User: A binder for this target has to deal with two kinds of surface at once. Exposed valines, a leucine and a proline want greasy, well-fitted partners, while an arginine, a glutamate and a histidine close by want charged or polar ones. The target is a RusA family crossover junction endodeoxyribonuclease from Actinomycetes, and the binder is a 63-residue miniprotein.
Target sequence: MTTDTTLAVLDITVHGRPATQGSKTAFVVRPRNGRPRAVMREAGAVDLKPWREAVRSTAAEALHAASNGPWAPVSGPVTVVLTFALPKPASAPKRRRTWPVAARSGDVDKLARACLDALTDSGVWCDDAQVVALTAVKDYVGSEGHLLVPGVRVQVFRVLG
Starting binder sequence: HMDEKFEEVLKEFPEDKRERIRNQVERHMEEGDLPKPVSEFSREELKKLFKIALEIDEYYRRQ

Backbone model:
Amino acid sequence: MTTDTTLAVLDITVHGRPATQGSKTAFVVRPRNGRPRAVMREAGAVDLKPWREAVRSTAAEALHAASNGPWAPVSGPVTVVLTFALPKPASAPKRRRTWPVAARSGDVDKLARACLDALTDSGVWCDDAQVVALTAVKDYVGSEGHLLVPGVRVQVFRVLG
Amino acid sequence: HMDEKFEEVLKEFPEDKRERIRNQVERHMEEGDLPKPVSEFSREELKKLFKIALEIDEYYRRQ
Repeated sequence: MTTDTTLAVLDITVHGRPATQGSKTAFVVRPRNGRPRAVMREAGAVDLKPWREAVRSTAAEALHAASNGPWAPVSGPVTVVLTFALPKPASAPKRRRTWPVAARSGDVDKLARACLDALTDSGVWCDDAQVVALTAVKDYVGSEGHLLVPGVRVQVFRVLG
Repeated sequence: HMDEKFEEVLKEFPEDKRERIRNQVERHMEEGDLPKPVSEFSREELKKLFKIALEIDEYYRRQ
């Protein structure tokens, strides 16, 4: 039996507590001889850097292992599926299915932002503008068929045709 | 402390990896990373957890 399925360019699992990106803190810089200007800083930079490095390095190692030589970035359109597993708070009900909707769990789009930037740094593609479709979901660890510890499954597919 | 099921499943892993797996699982327990107490994991869930724990340990050894 032959299937006409797209094989993943990348299908990895990255362990660690996912961090969000794009939650900026603004402050004003007031130069003695210039106009005041706003400067943006990443609100969660301490947690974000090690998380992005875990994503980057795991992806880069997988790409290198798949290549017989240096990995050449994908140049065409891709689709991406990100499946986040987040820590379940001790207060969560044991008998009722719940999802990570509290503000501290992180907005799913900001979780995706961190991963996409880290994936760009991994060399899987040249520019995340190549991503023409993104599916990002978040759930708790231990949901049926999902990760038992915090992390993300990252799948990248070429768009054929 | 770990129960008998935990220890039996751990013995399926290479002897030189067992302490590393145990230490990593204990870290996950302390940090609230697990979806339920480890005593409630099935044997199959423990095998998955131990593979993950070993992968995480090996990742940090390479850094």
How does the starting binder meet that surface?

Expert: In the model, it uses its second helix, its third helix and the loop between them. On helix 2, binder His28 lies against target Val149, and the backbone of Glu31 hydrogen-bonds to target Arg17. In the loop, Asp33 forms a salt bridge with Arg17 and touches Pro150, Pro35 sits against Val141, Gly142 and Leu148, and Phe41 also meets Leu148. On helix 3, Ile52 contacts target His15 and Val149, Glu55 hydrogen-bonds to His15, and Ile56 rests on His15. Further along, Tyr59 hydrogen-bonds to target Ser57 and Arg62 pairs with Glu61. Everything here, structures and effects alike, is a structural model's prediction: likely, but not verified by experiment.

User: Take the loop first. What does P35L do, where a compact proline faces Val141, Gly142 and Leu148?

Expert: The replacement is predicted to destabilize the complex strongly, so the starting design remains the current lead. Pro35 touches all three of those target residues, but with leucine the model no longer settles on a way of docking the binder. Leucine is just as greasy, so polarity is not the issue. Its bulkier, more flexible side chain may simply fit poorly here.

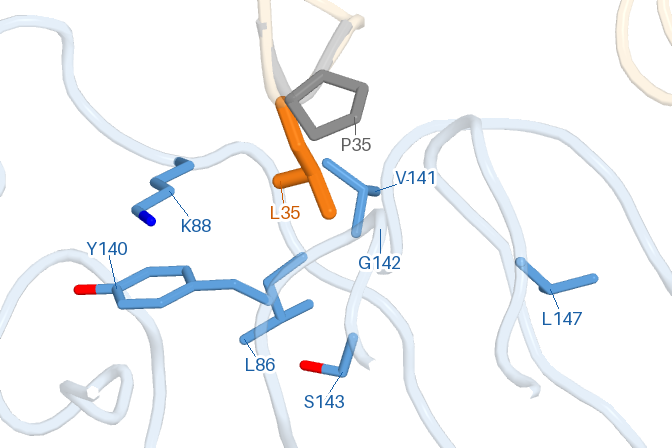
P35L on the binder, with the old side chain in gray, the new one in orange and target residues including Val141, Gly142 and Leu148 in blue. Dashes in these pictures mark polar contacts in a single prediction; the text follows the consensus of the predictions, so the two can differ.

User: What about V25I/D33E/P35F? Val25 is on helix 2 with no steady target contact, Asp33 holds Arg17, and Pro35 is the loop residue we just discussed.

Expert: This variant is predicted to impair binding severely, and none of its replacements is kept. The Asp33 salt bridge and the Pro35 contacts both disappear along with a dependable docked arrangement. Phenylalanine is much larger than proline, so crowding at position 35 is a plausible cause, but the three changes come together and the blame can't be assigned.

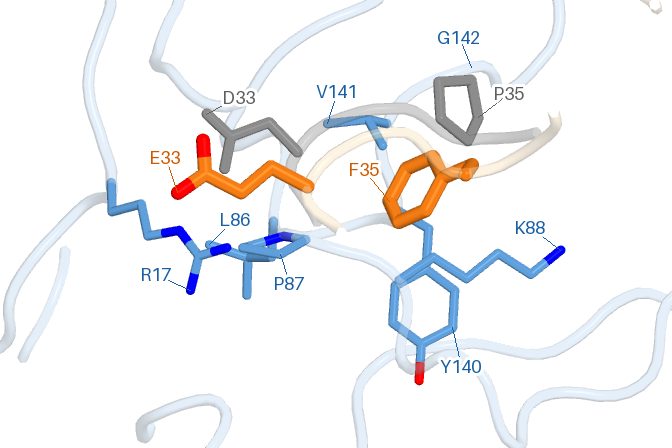
D33E and P35F in the binder loop, near target Arg17, Lys88, Val141 and Gly142.

User: On helix 2, what happens with H28Q, opposite target Val149?

Expert: It is predicted to be highly deleterious, and His28 stays. The histidine lies against Val149; with glutamine, the modelled interface is no longer well defined. Glutamine is polar and lacks an aromatic ring, which probably makes it a poorer partner for a greasy valine.

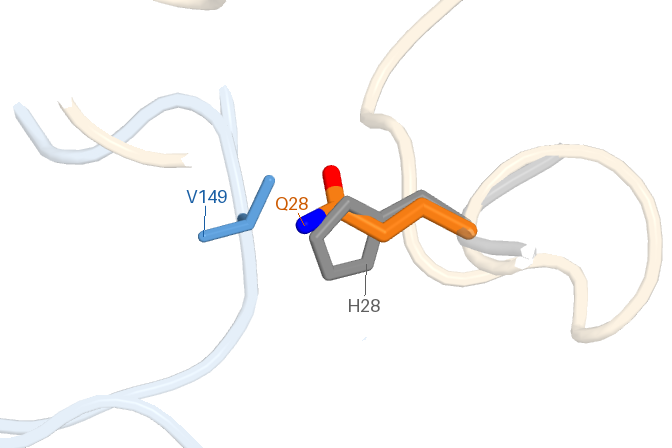
H28Q on helix 2 of the binder, facing target Val149.

User: And K48L? Lys48 is on helix 3, at the fringe of target Leu148.

Expert: The model expects a large loss of binding, so Lys48 is retained. That may seem odd, since leucine beside leucine looks favorable on paper. But Lys48 only grazes Leu148, so there is little contact to build on, and the replacement removes a positive charge. The contacts themselves don't explain why the predicted docking falls apart.

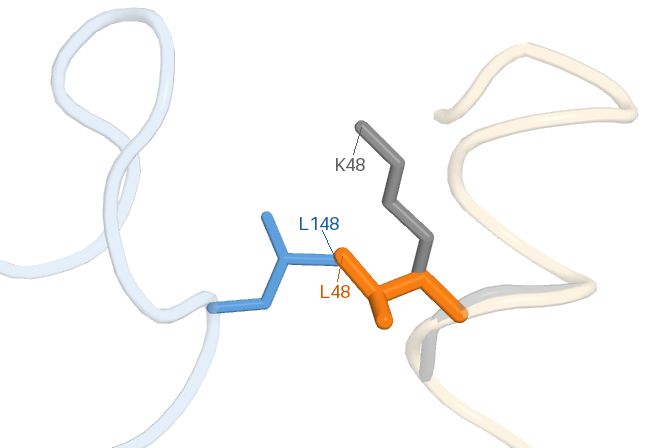
K48L on helix 3 of the binder, near target Leu148.

User: How about D16E, on helix 2, where the aspartate has no steady contact with the target?

Expert: Predicted to be neutral. The current lead keeps Asp16. Neither side chain has a lasting target contact, and both carry a negative charge, so a negligible effect is what one would expect.

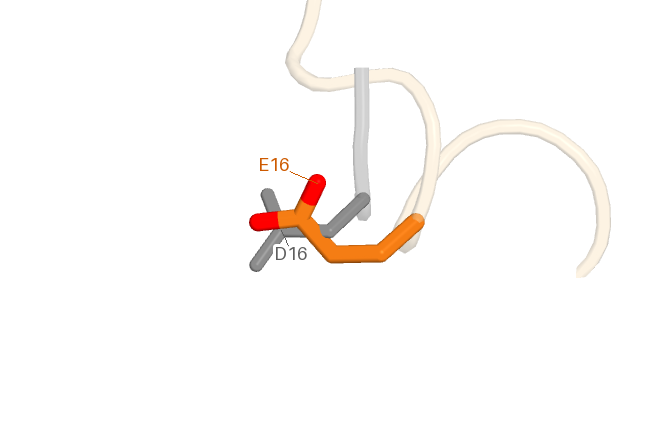
D16E on helix 2 of the binder, with no target residue close enough to be drawn.

User: Next, E31H/I52F/E55S. Glu31 is on helix 2 near Arg17, while Ile52 and Glu55 are on helix 3 near His15.

Expert: Together these are predicted to destabilize the complex markedly, and the current lead is unchanged. Before the change, the backbone of Glu31 bonds to Arg17, Ile52 touches His15 and Val149, and Glu55 hydrogen-bonds to His15. Afterwards, no reliable interface is modelled. Serine is shorter than glutamate and may not reach His15 in the same way, but with three replacements at once that is only one candidate reason.

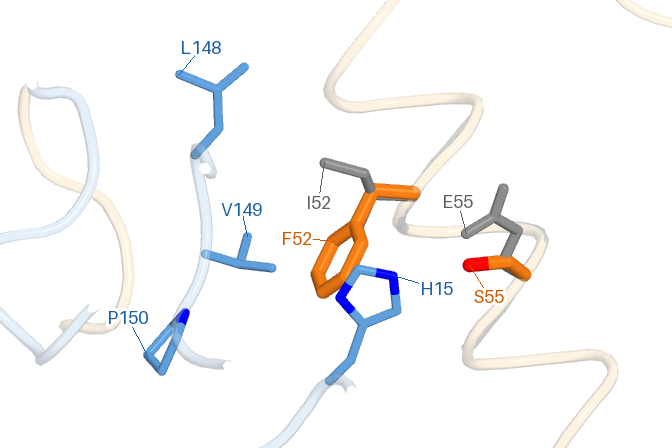
I52F and E55S on helix 3 of the binder, near target His15, Leu148, Val149 and Pro150.

User: What does I52S do, at the helix 3 position that touches His15 and Val149?

Expert: I52S is predicted to improve binding by a clear margin, so Ser52 is carried forward in a new lead. Yet the contacts seem to argue the other way. Ile52 sits firmly against His15 and Val149, whereas Ser52 only brushes them, and the hydrogen bond from Tyr59 to target Ser57 is lost as well. Perhaps a small, polar side chain is more comfortable beside His15, but the listed contacts don't account for the gain.

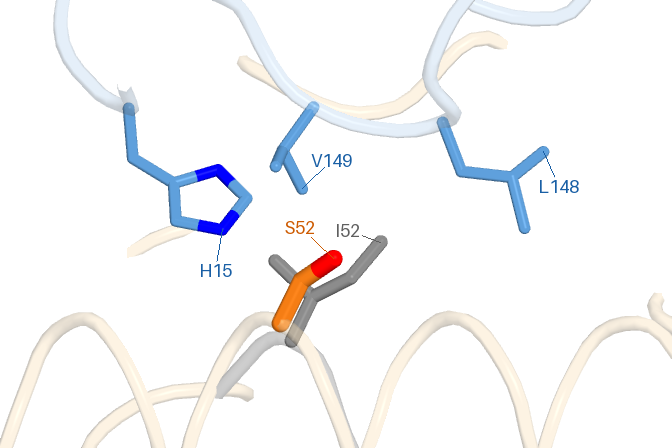
I52S on helix 3 of the binder, near target His15, Leu148 and Val149.

User: With Ser52 in place, what about I56R, one turn further along helix 3 and resting on His15?

Expert: The model sees no meaningful difference, so this replacement is neutral and Ile56 remains. Both side chains lie against His15. Arginine is charged but also has a long carbon chain, which may let it replace isoleucine's contact without adding much.

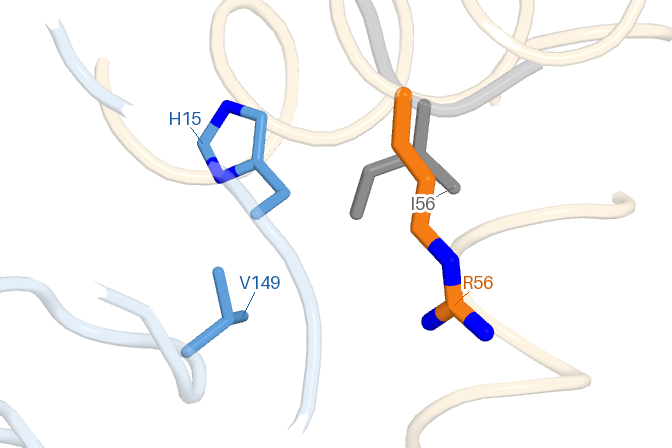
I56R on helix 3 of the binder, near target His15 and Val149.

User: Back to helix 2: how does H28F fare against Val149?

Expert: It is predicted to be beneficial, a plain improvement, and Phe28 joins Ser52 in the current lead. The partner is the same before and after, since both side chains sit on Val149. What changes is the character of the ring: phenylalanine is aromatic like histidine but more hydrophobic, which likely suits a valine better.

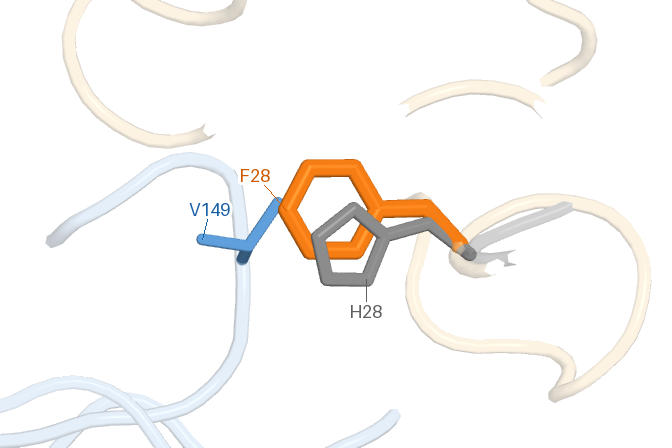
H28F on helix 2 of the binder, facing target Val149.

User: Now that Phe28 is there, does I56R behave differently?

Expert: No, it is again predicted to be neutral, and the lead keeps Ile56. Arg56 covers His15 much as Ile56 does. The same result on two backgrounds suggests that His15 tolerates either side chain, with no sign that Phe28 alters the preference.

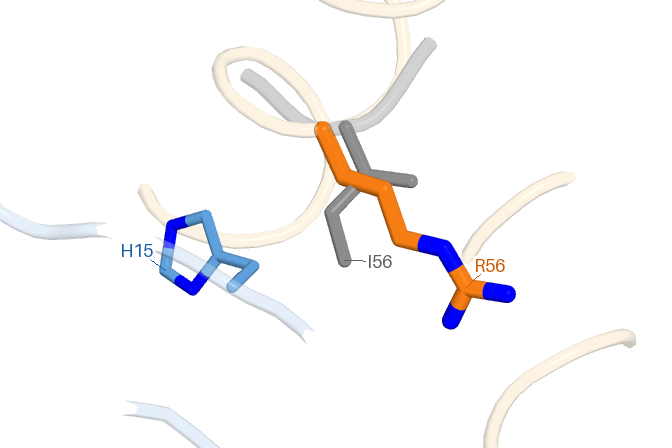
I56R on helix 3 of the binder, in the background with Phe28, near target His15.

User: What about E45I/Y59W/R62L? All three are on helix 3: Glu45 touches Leu148, Tyr59 sits near Ala54 and Ser57, and Arg62 faces Glu61.

Expert: This variant is predicted to destabilize the complex greatly, so all three original residues stay. In the current lead, Tyr59 leans on Ala54 and hydrogen-bonds to Ser57, and Arg62 forms a salt bridge with Glu61. None of this survives in a dependable form. Leucine can't pair with a glutamate's charge, so losing that bridge is a likely contributor, though the three replacements can't be separated.

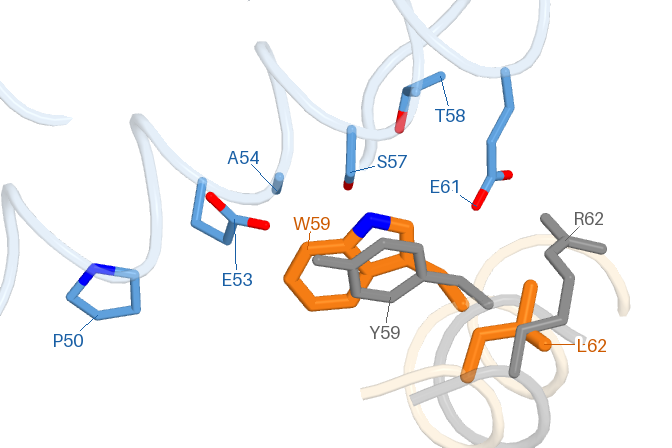
Y59W and R62L on helix 3 of the binder, near target Ala54, Ser57 and Glu61.

User: And F28M/L49M/I56V? Phe28 covers Val149, Leu49 skims Leu148 and Val149, and Ile56 lies on His15.

Expert: The combination is predicted to impair binding badly, and the current lead stands. All three residues remain hydrophobic, so a loss of greasy character is not an obvious explanation. Still, the model can't place the binder with any assurance. Position 28 loses its aromatic ring, which could matter, but this variant alone doesn't show which change is responsible.

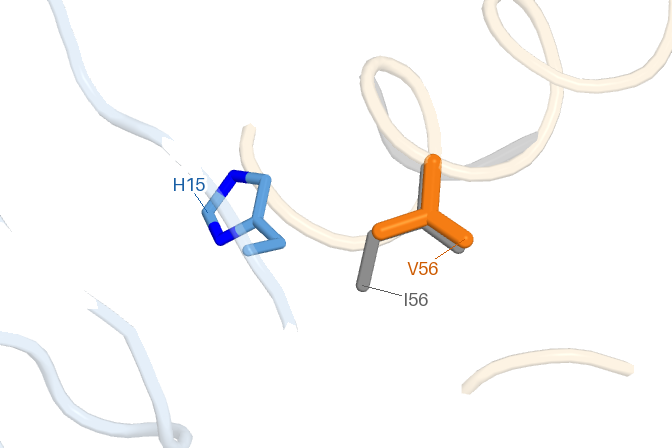
I56V on helix 3 of the binder, near target His15.

User: What if Phe28 becomes a charged residue, F28E?

Expert: F28E is predicted to be strongly deleterious, and Phe28 is kept. Phenylalanine sits on Val149, while with glutamate the modelled docking becomes unreliable. A negative charge gains nothing from a valine, and the hydrophobic ring is gone.

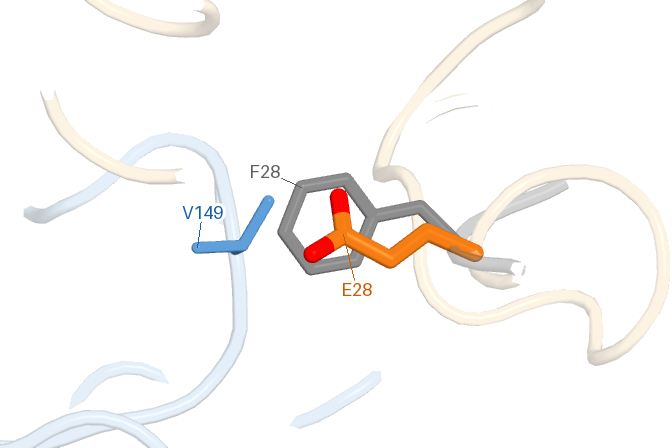
F28E on helix 2 of the binder, facing target Val149.

User: How does P35A/I56R/Y60L do? Pro35 is in the loop against Val141, Gly142 and Leu148, Ile56 is on His15, and Tyr60 has no steady target contact.

Expert: Together they are predicted to stabilize the complex, a plain gain, so Ala35, Arg56 and Leu60 all enter the current lead. Ala35 keeps only the Val141 contact, giving up Gly142 and Leu148. Arg56 still covers His15, and its side chain now also hydrogen-bonds to that residue's backbone. Position 60 stays clear of the target.

I56R is neutral when tried by itself on earlier leads, so the gain probably depends on P35A, Y60L or the combination. Alanine's small size may suit the loop, but neither P35A nor Y60L is tested alone.

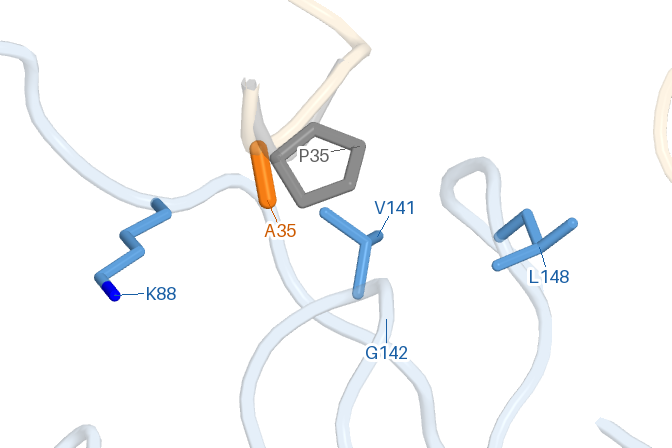
P35A in the binder loop, near target Lys88, Val141, Gly142 and Leu148.

User: Next to that alanine, what does L34Q do? Leu34 lies at the edge of Val141, Leu148 and Val149.

Expert: A large loss is predicted, and Leu34 stays. The leucine makes only light contact with those three residues, but with glutamine the interface is no longer modelled with any certainty. Swapping a hydrophobic side chain for a polar one beside two valines and a leucine is a reasonable explanation, even though the original contact is slight.

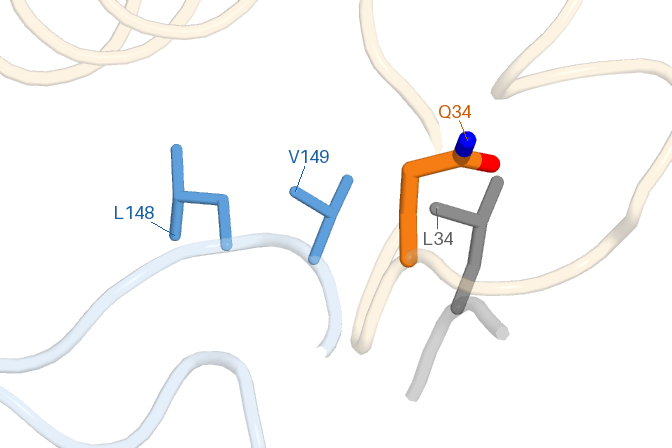
L34Q in the binder loop, near target Leu148 and Val149.

User: And F28M by itself, in the current lead?

Expert: It is predicted to be severely destabilizing, so Phe28 remains. Met28 still touches Val149, so the contact itself is not lost. What does go is the hydrogen bond from Arg56 to the backbone of His15, some distance away. Methionine is hydrophobic but flexible and not aromatic, which hints that the ring matters here. On this background the one replacement is enough to do the damage, which makes it a credible culprit in the earlier F28M/L49M/I56V variant too.

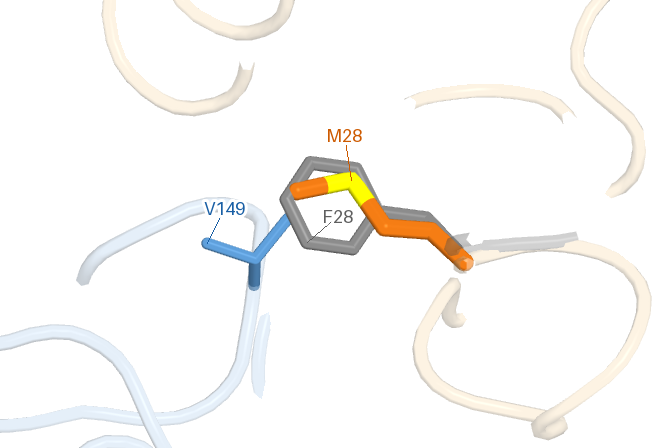
F28M on helix 2 of the binder, facing target Val149.

User: What about D33E, in the loop at Arg17 and Pro150?

Expert: Predicted to be neutral, so the lead keeps Asp33. Glu33 preserves both the salt bridge with Arg17 and the contact with Pro150. The two residues carry the same negative charge, and the extra length seems to bring no net advantage.

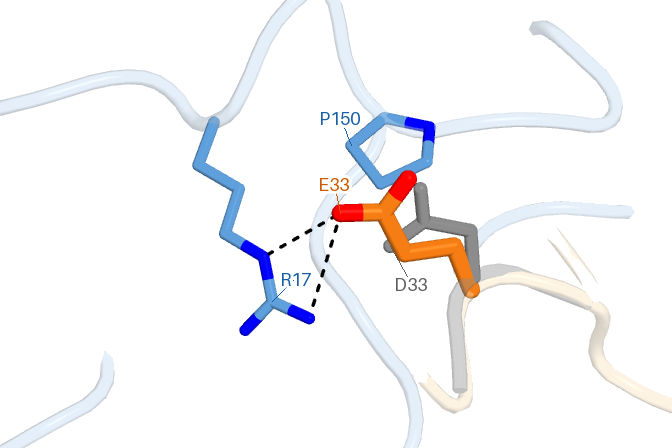
D33E in the binder loop, near target Arg17 and Pro150.

User: So which sequence do the predictions favor overall?

Expert: The lead carrying H28F, P35A, I52S, I56R and Y60L, which is predicted to bind far better than the starting design. Whether it binds in reality is unknown.
Final binder sequence: HMDEKFEEVLKEFPEDKRERIRNQVERFMEEGDLAKPVSEFSREELKKLFKSALERDEYLRRQ

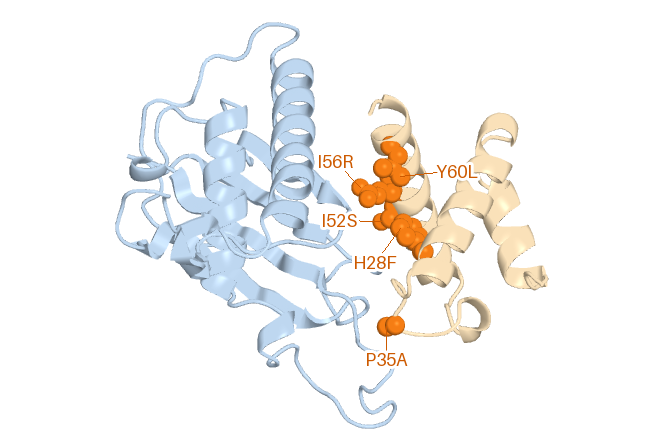
The whole final complex, with the target in pale blue, the binder in pale orange and the side chains that differ from the start as orange spheres.

User: What does this target want from a binder, then?

Expert: The predictions favor an aromatic, hydrophobic residue at position 28, against target Val149. Phenylalanine does best there, histidine is weaker, and glutamine, glutamate and methionine are all strongly disfavored.

In the loop, position 35 favors something compact near Val141. Leucine is heavily penalized, and phenylalanine appears only in a poor combination. Alanine arrives with a gain, though in company. Next to it, Leu34 should stay hydrophobic. Position 33 needs a negative charge for Arg17, and either aspartate or glutamate serves when changed alone.

On helix 3, serine is preferred to isoleucine at position 52, for reasons the contacts leave open. Position 56 accepts isoleucine or arginine over His15, and arginine can add a hydrogen bond. Lys48 is best left alone, because leucine there is predicted to be costly despite the greasy neighbor.

Glu55 with His15, Arg62 with Glu61, and Tyr59 beside Ala54 are sensible contacts to preserve. The evidence for them is softer, since they are disturbed only in variants with several replacements. The broad caution is that adding bulk or grease is not a safe route to a better interface here: the predictions reward fit at each position, and a retained contact doesn't guarantee a retained complex.